A binder at this site has to handle opposite charges and greasy side chains on one largely helical surface. The target is a TolC family protein from Bordetella pertussis, and its acids and arginines lie among leucines, alanines and a glycine. Covering the nonpolar patches can pay, but burying a charge without a partner is costly.

Target sequence: MRSYLNLQNAFAQREVLQRVLSQRAEVVDLTRGRKAAGLDTEVEVKQAESSLAAGRVELTRNETTIAQLRNQVAALAGAGPVRGQALAPVALT

The starting antibody Fv: VH: EVQLVESGGGLVQPGGSLRLSCAASGFTLSKYLIHWVRQAPGKGLEWVAATRVDVGAITYADSVKGRFTISADTSKNTAYLQMNSLRAEDTAVYYCARDLGRYPRYIAYWGQGTLVTVSS VL: DIQMTQSPSSLSASVGDRVTITCRASQSIDFFLAWYQQKPGKAPKLLIYSATSLQSGVPSRFSGSRSGTDFTLTISSLQPEDFATYYCQQYLSGYTFGQGTKVEIK

Predicted structure:
Amino acid sequence: MRSYLNLQNAFAQREVLQRVLSQRAEVVDLTRGRKAAGLDTEVEVKQAESSLAAGRVELTRNETTIAQLRNQVAALAGAGPVRGQALAPVALT
Amino acid sequence: EVQLVESGGGLVQPGGSLRLSCAASGFTLSKYLIHWVRQAPGKGLEWVAATRVDVGAITYADSVKGRFTISADTSKNTAYLQMNSLRAEDTAVYYCARDLGRYPRYIAYWGQGTLVTVSS
Amino acid sequence: DIQMTQSPSSLSASVGDRVTITCRASQSIDFFLAWYQQKPGKAPKLLIYSATSLQSGVPSRFSGSRSGTDFTLTISSLQPEDFATYYCQQYLSGYTFGQGTKVEIK
Repeated sequence: MRSYLNLQNAFAQREVLQRVLSQRAEVVDLTRGRKAAGLDTEVEVKQAESSLAAGRVELTRNETTIAQLRNQVAALAGAGPVRGQALAPVALT
Repeated sequence: EVQLVESGGGLVQPGGSLRLSCAASGFTLSKYLIHWVRQAPGKGLEWVAATRVDVGAITYADSVKGRFTISADTSKNTAYLQMNSLRAEDTAVYYCARDLGRYPRYIAYWGQGTLVTVSS
Repeated sequence: DIQMTQSPSSLSASVGDRVTITCRASQSIDFFLAWYQQKPGKAPKLLIYSATSLQSGVPSRFSGSRSGTDFTLTISSLQPEDFATYYCQQYLSGYTFGQGTKVEIK
């Protein structure tokens, strides 16, 4: 039970991280466009790129956690007649 | 209803100029990333330029930088693409497009396109 | 700069066939990939965003998947209206389209 709840929490965190990454990637694009227009410097661009890179590391860690939790939940489910069914996220809003 | 309508395409000689218009309705143009994407006859899609007017961001593809200028008139809710020093390889259908809004950065709404032909 | 290599450039398939189209990114783009459908004389239509998410109003026979830098669009049972050209597009850094895959129905 706790491993399943932890898996669902990890899926929810992935969705949050993906939304954050989408916004950080947008900031990188916008700061590059602002630098090209003379409104931002290379410093602003590099700061936005660093923020995106940090978020990408967090997403990778979360995906590793999801993989580990899937294996743990599958092991607890044993060799039932539906062995090998993919575990999927429950939609959380 | 989100709509984008391009106009201003036509036949022009090499070295000439054209200005394309993208009239937007159903949303405030300045708050969204507005793209120009072109497609040469029988060829694939090529991103050309983008702007987000409210933050002053403008980007161009290397193939058009220095020749094309993207701009907007927010009072008319309209974006423009000024194309100068046109070459035969600029011949294409030009689409104006907007992001989805929920997940910015991917293009979701497209106009019908306007044809630019650059030939002698 | 991120290059998108799309394959095949064209294919022919029968109604009911399972069709797969692939794109490979020249570097990691995480989930920042979209798939578009374009019919002759029409503007592109968004099918898939974030590599795997189905756009509203798109039939469920379309699906997207990712393995590292390899991305796949799958049509599980090809229909006559799926005759079109398909493009992938990365949007992590700039906007780069694949060269397209033309799907011809026989």

Numbering runs sequentially along each chain, not by an antibody convention. All structures and outcomes here are computed predictions, with no experimental check.

At the start, the heavy chain faces the target from A25 to R34, pairing heavy-chain R52 with target E26 and heavy-chain R105 with target D29. The light chain lays two phenylalanines across the target's Q18 to A25 and L59, and pairs light-chain D30 with target R56. Each design is compared with the template, the best sequence so far.

## Design 1

Heavy-chain A to G at position 57 with light-chain D to I at position 30: probable large impairment on the target. In the template, heavy-chain A57 rests against target L30 and G33, while light-chain D30 forms a salt bridge with target R56. Glycine removes a methyl group, isoleucine removes the charge, and no reliable placement emerges. Either loss could matter.

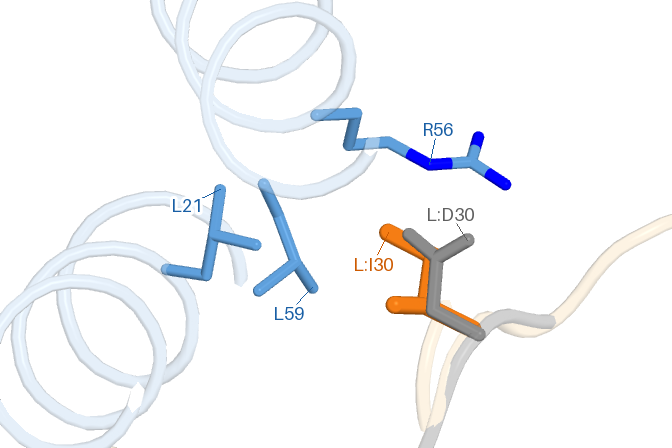
Light-chain D to I at position 30, overlaid on the template's pose, with the old side chain gray, the new one orange and target L21, R56 and L59 blue. Only one of the repeated predictions is pictured each time, with dashes for its possible hydrogen bonds; the text follows the consensus of the predictions, so the two can differ.

## Design 2

The predicted effect of heavy-chain L to W at position 33 is positive. The leucine in CDR-H1 only grazes target D29 and L30, whereas tryptophan lies against both. Its broad ring plausibly fills space that leucine leaves open. This lone edit earns the credit, and the design becomes the template.

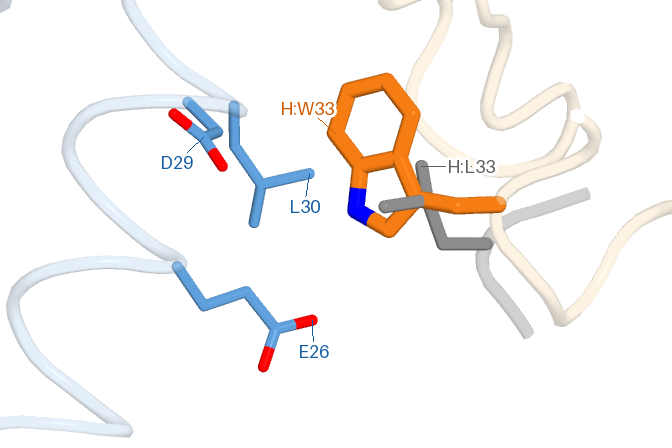
Heavy-chain L to W at position 33, with target E26, D29 and L30.

## Design 3

The short version for heavy-chain T to N at position 59, heavy-chain R to Y at position 105 and light-chain I to T at position 29: much worse predicted binding. The model finds no dependable arrangement. Heavy-chain T59 and light-chain I29 only brush the target, but heavy-chain R105 lies along target A25 and E26 and pairs with D29. Tyrosine cannot supply that charge, making it the leading suspect.

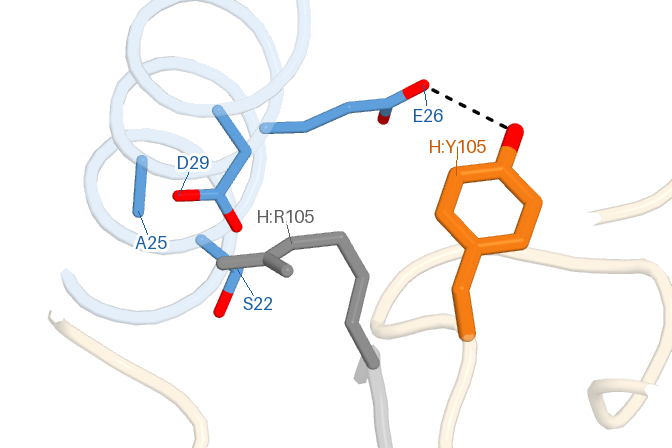
Heavy-chain R to Y at position 105, with target S22, A25, E26 and D29.

## Design 4

Here's my read on heavy-chain Y to I at position 103 with light-chain F to S at position 32: a large loss in predicted affinity. Both original rings contact target S22, and light-chain F32 also covers target L21 and A25. Without them the complex is unresolved, perhaps because smaller side chains leave this face of the helix exposed.

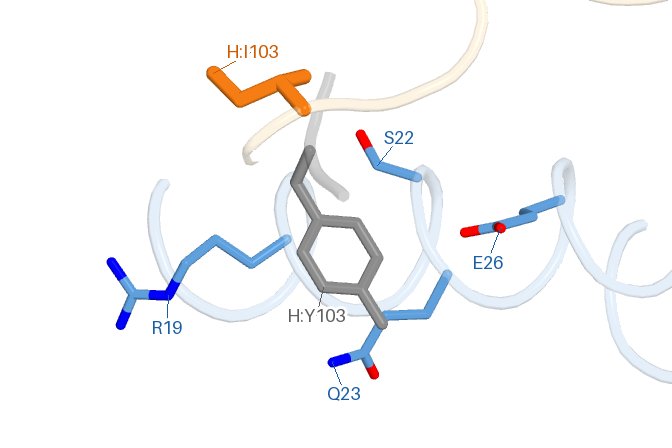
Heavy-chain Y to I at position 103, overlaid on the template's pose, with target R19, S22, Q23 and E26.

## Design 5

Heavy-chain A to Q at position 57 with light-chain F to Q at position 31: probable severe impairment, with no trustworthy docking. Light-chain F31 normally nestles among target Q18, L21 and L59, a leucine-lined patch that should suit a ring better than an amide. Glutamine may also be too long for heavy-chain A57's spot beside target L30 and G33.

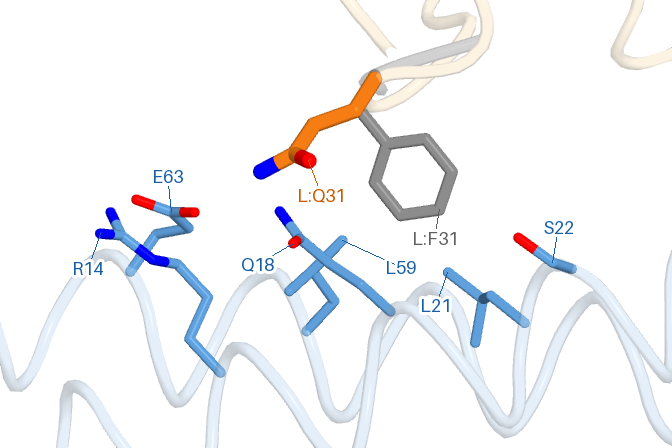
Light-chain F to Q at position 31, overlaid on the template's pose, with target R14, Q18, L21, S22, L59 and E63.

## Design 6

The computed effect of heavy-chain Y to F at position 103 with light-chain D to N at position 30 is strongly negative. These conservative edits remove a hydroxyl and a charge, yet the antibody docks differently. The heavy-chain ring moves from target S22 to V27. The light-chain residue leaves target R56 and L59, hydrogen-bonding to E26 and touching L30 instead. The lost salt bridge may have helped fix the orientation.

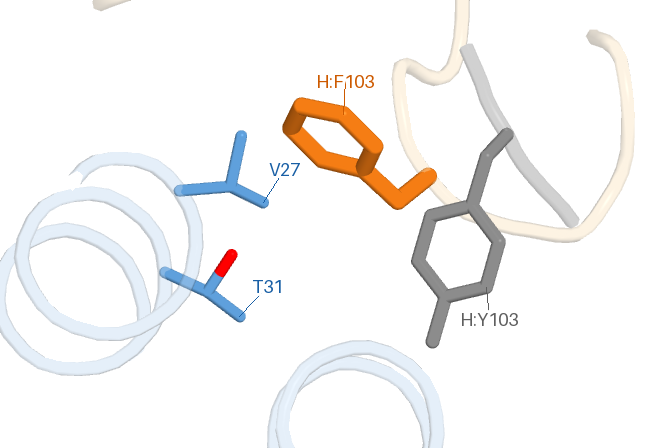
Heavy-chain Y to F at position 103, with the old binder overlaid on the new pose, beside target V27 and T31.

## Design 7

The short version for heavy-chain V to I at position 55 with light-chain S to G at position 28: binding is expected to be worse. The light-chain backbone hydrogen bond to target R56 survives. The heavy-chain isoleucine reaches target L30 but lacks valine's backbone hydrogen bond to target R34, and heavy-chain W33 loses touch with L30. Extra bulk may displace more useful contacts.

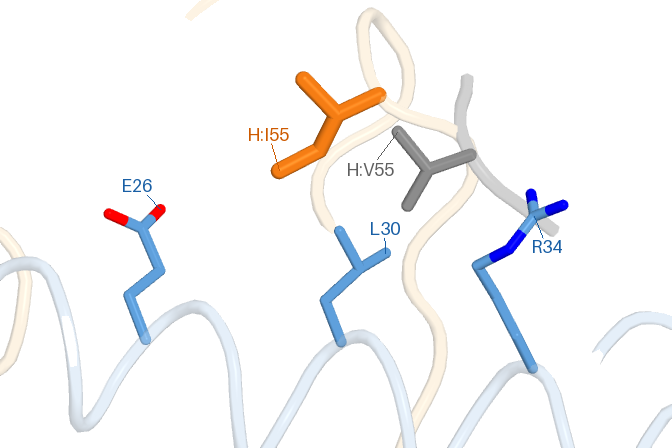
Heavy-chain V to I at position 55, with target E26, L30 and R34.

## Design 8

My read on heavy-chain R to G at position 52 with heavy-chain I to F at position 58: a steep drop in computed affinity. No convincing complex forms in the model. Glycine cannot replace the arginine's salt bridge to target E26. Heavy-chain I58 bonds backbone to backbone with target G33, a close approach that a bulky ring might disturb.

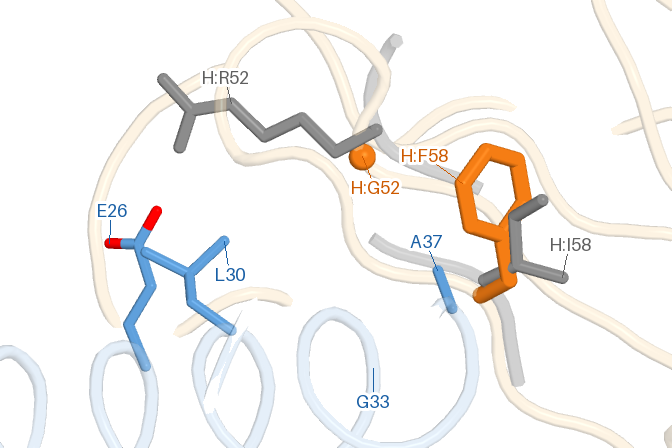
Heavy-chain R to G at position 52 and I to F at position 58, overlaid on the template's pose, with target E26, L30, G33 and A37.

## Design 9

Light-chain L to Y at position 92: probable major impairment on the target. Leucine in CDR-L3 leans on target R56. Tyrosine keeps that contact, adds a hydrogen bond to R56 and reaches target L52. The contacts do not explain this result, a reminder that touching more need not mean fitting better.

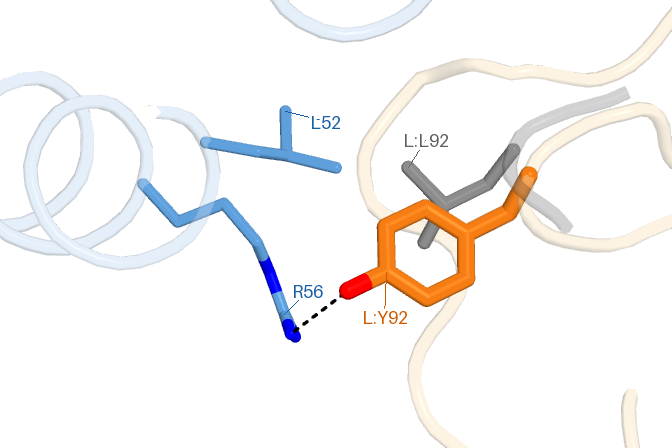
Light-chain L to Y at position 92, with target L52 and R56.

## Design 10

The modelled effect of heavy-chain R to P at position 52 with heavy-chain A to L at position 57 is sharply negative. Proline gives up the salt bridge to target E26 and only skims L30. Leucine retains target L30 but loses G33. Heavy-chain W33 also parts from target D29, and heavy-chain V55 loses its backbone bond to target R34, suggesting that CDR-H2 no longer seats properly.

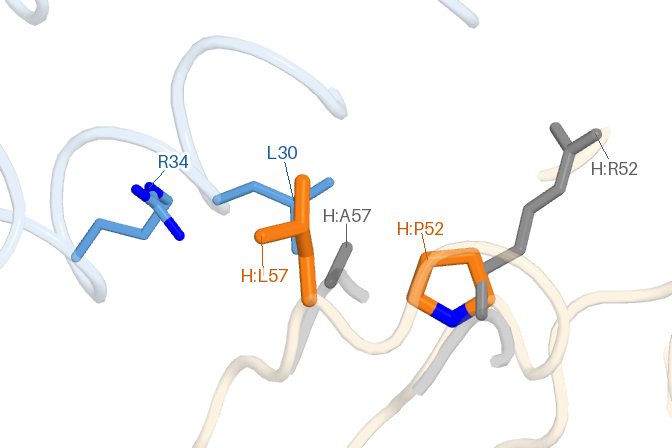
Heavy-chain R to P at position 52 and A to L at position 57, with the old binder overlaid on the new pose, beside target L30 and R34.

## Design 11

The short version for heavy-chain V to W at position 55, heavy-chain R to H at position 105 and light-chain F to I at position 32: binding is predicted to be far weaker. The placement becomes uncertain. Tryptophan may crowd the backbone bond to target R34, mostly neutral histidine is a poor substitute opposite target D29, and isoleucine offers no flat ring for target L21, S22 and A25. Their effects cannot be separated.

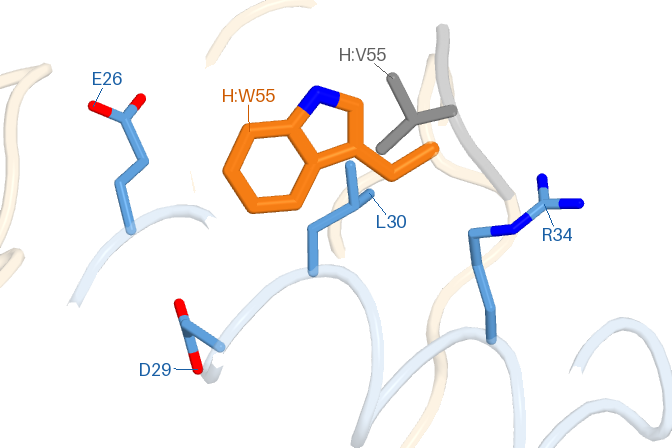
Heavy-chain V to W at position 55, with target E26, D29, L30 and R34.

## Design 12

My read on heavy-chain I to F at position 58, heavy-chain Y to H at position 103 and light-chain D to V at position 30: much lower expected affinity. The model cannot settle on an arrangement. The edits alter residues that meet target G33, S22 and R56, respectively. Losing the acid opposite R56 is a recurring suspect, as is phenylalanine near G33.

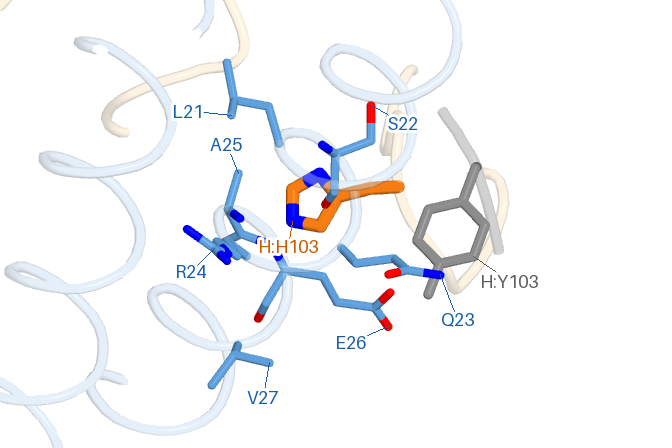
Heavy-chain Y to H at position 103, overlaid on the template's pose, with target L21 through V27.

## Design 13

Heavy-chain I to T at position 58 with light-chain Y to R at position 95: probable large improvement on the target. Threonine preserves the backbone hydrogen bond with target G33. In CDR-L3, a tyrosine that hardly reaches target D29 gives way to an arginine that forms a salt bridge with it. That new pairing is the likelier cause, though neither edit is tested alone. Both enter the template.

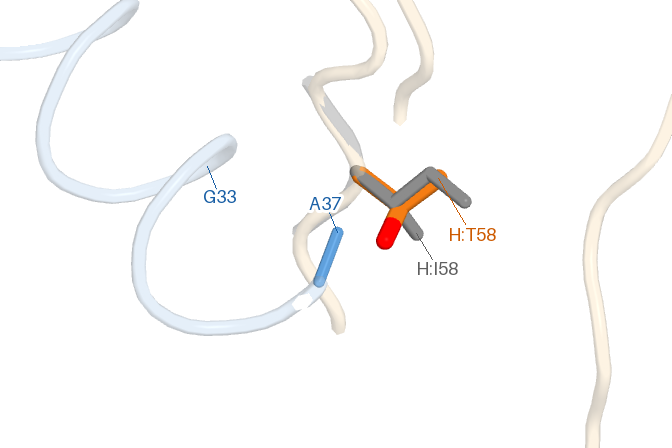
Heavy-chain I to T at position 58, with target G33 and A37.

## Design 14

The predicted effect of three heavy-chain edits, Y to N at position 32, V to A at position 55 and D to R at position 99, is positive. Position 32 makes no steady target contact either way. Alanine gives up valine's contact with target L30 in this template but keeps the backbone bond to R34.

Heavy-chain D99 has no steady partner and, in the starting design, sits near the like charge of target E26. Arginine instead bridges both E26 and D29. Heavy-chain W33 and R102 also gain contact with E26, and heavy-chain R52 with target L30. Charge reversal plausibly drives the gain, but all three edits share the result and are carried forward.

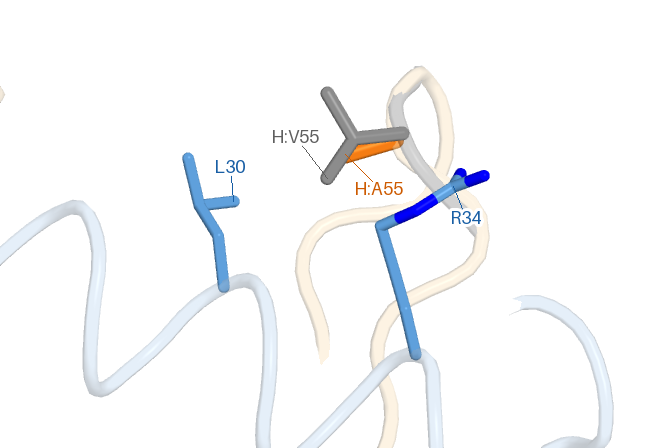
Heavy-chain V to A at position 55, with target L30 and R34.

## Design 15

The short version for heavy-chain G to R at position 56 with light-chain D to W at position 30: worse modelled binding. Arginine meets target L39, which glycine only grazes. Tryptophan spreads over target L21, R56, L59 and E63, but forfeits the R56 salt bridge, while light-chain F31 loses both leucines. New polar contacts with target S22, E26 and R56 appear elsewhere, apparently without compensating. The tryptophan may be competing with its neighbor for one patch.

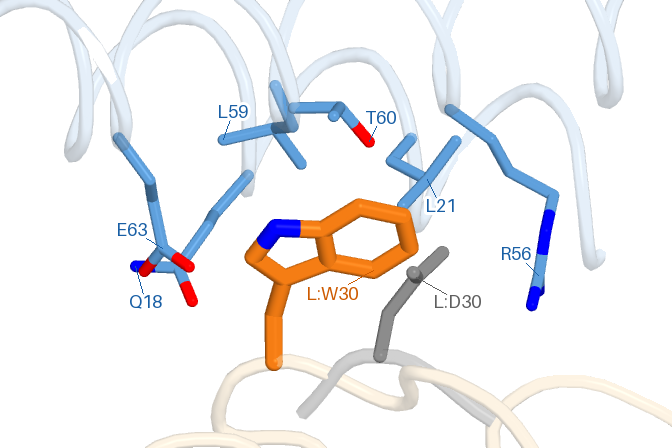
Light-chain D to W at position 30, with target Q18, L21, R56, L59, T60 and E63.

## Design 16

My read on heavy-chain A to P at position 57 with light-chain S to T at position 28: a large loss in predicted affinity. Threonine adds a hydrogen bond to target R56, but proline loses contact with target G33, keeping only L30. Heavy-chain W33, R52 and A55 lose their links to target D29, E26 and R34, respectively, although heavy-chain R105 gains a salt bridge to E26. Proline's constrained backbone may distort CDR-H2.

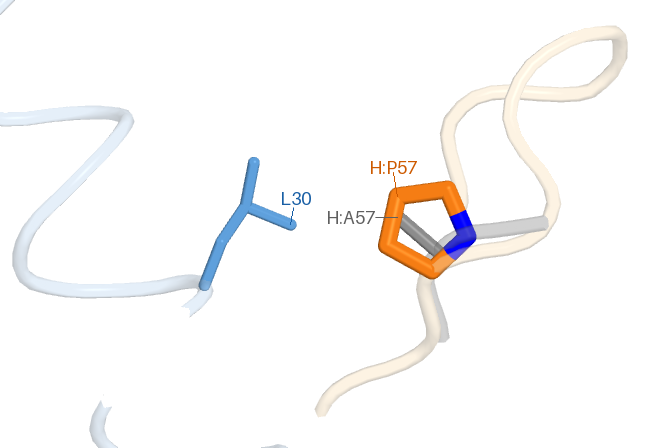
Heavy-chain A to P at position 57, with the old binder overlaid on the new pose, beside target L30.

## Design 17

Light-chain S to D at position 93: probable wash on the target. Serine's hydrogen bond to target R32 becomes a salt bridge. The cost of stripping water from aspartate may cancel the added attraction. The template keeps serine.

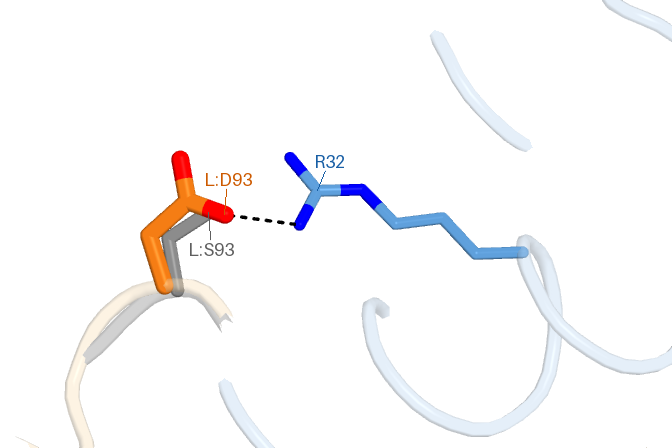
Light-chain S to D at position 93, with target R32.

## What this target wants

The best overall is design 14, predicted to bind far better than the start, with a confidently modelled interface. It carries heavy-chain N32, W33, A55, T58 and R99, plus light-chain R95.

Its sequence: VH: EVQLVESGGGLVQPGGSLRLSCAASGFTLSKNWIHWVRQAPGKGLEWVAATRVDAGATTYADSVKGRFTISADTSKNTAYLQMNSLRAEDTAVYYCARRLGRYPRYIAYWGQGTLVTVSS VL: DIQMTQSPSSLSASVGDRVTITCRASQSIDFFLAWYQQKPGKAPKLLIYSATSLQSGVPSRFSGSRSGTDFTLTISSLQPEDFATYYCQQYLSGRTFGQGTKVEIK

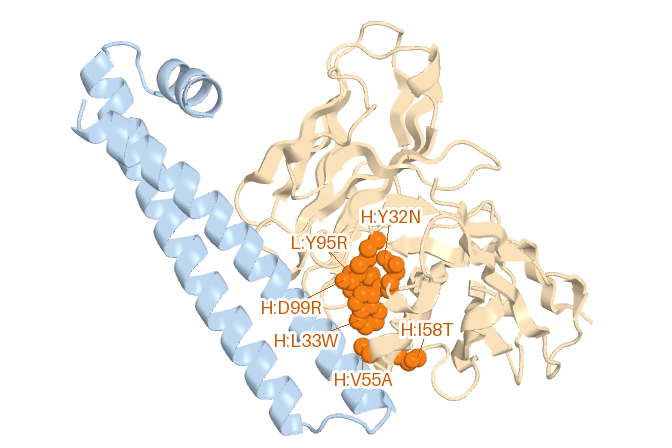
The whole final complex, with the target pale blue, the binder pale orange and side chains that differ from the start as orange spheres.

The predictions favor positive charge around target E26 and D29, supplied by arginines at heavy-chain 52, 99 and 105 and light-chain 95. They favor tryptophan at heavy-chain 33, covering those acids and target L30. Along target G33 and R34, compact residues at heavy-chain 55, 57 and 58 appear to suit close packing and backbone hydrogen bonding.

Elsewhere, they favor keeping phenylalanines at light-chain 31 and 32 over the patch around target L21, tyrosine at heavy-chain 103, and aspartate at light-chain 30 opposite target R56. Light-chain 93 accepts serine or aspartate.

They argue against tyrosine at light-chain 92 and, less directly because those edits come in groups, against removing established salt bridges, adding bulk or proline to CDR-H2, or replacing alanine at heavy-chain 57, even with glycine. Additional contacts look most useful when they leave the existing ones in place.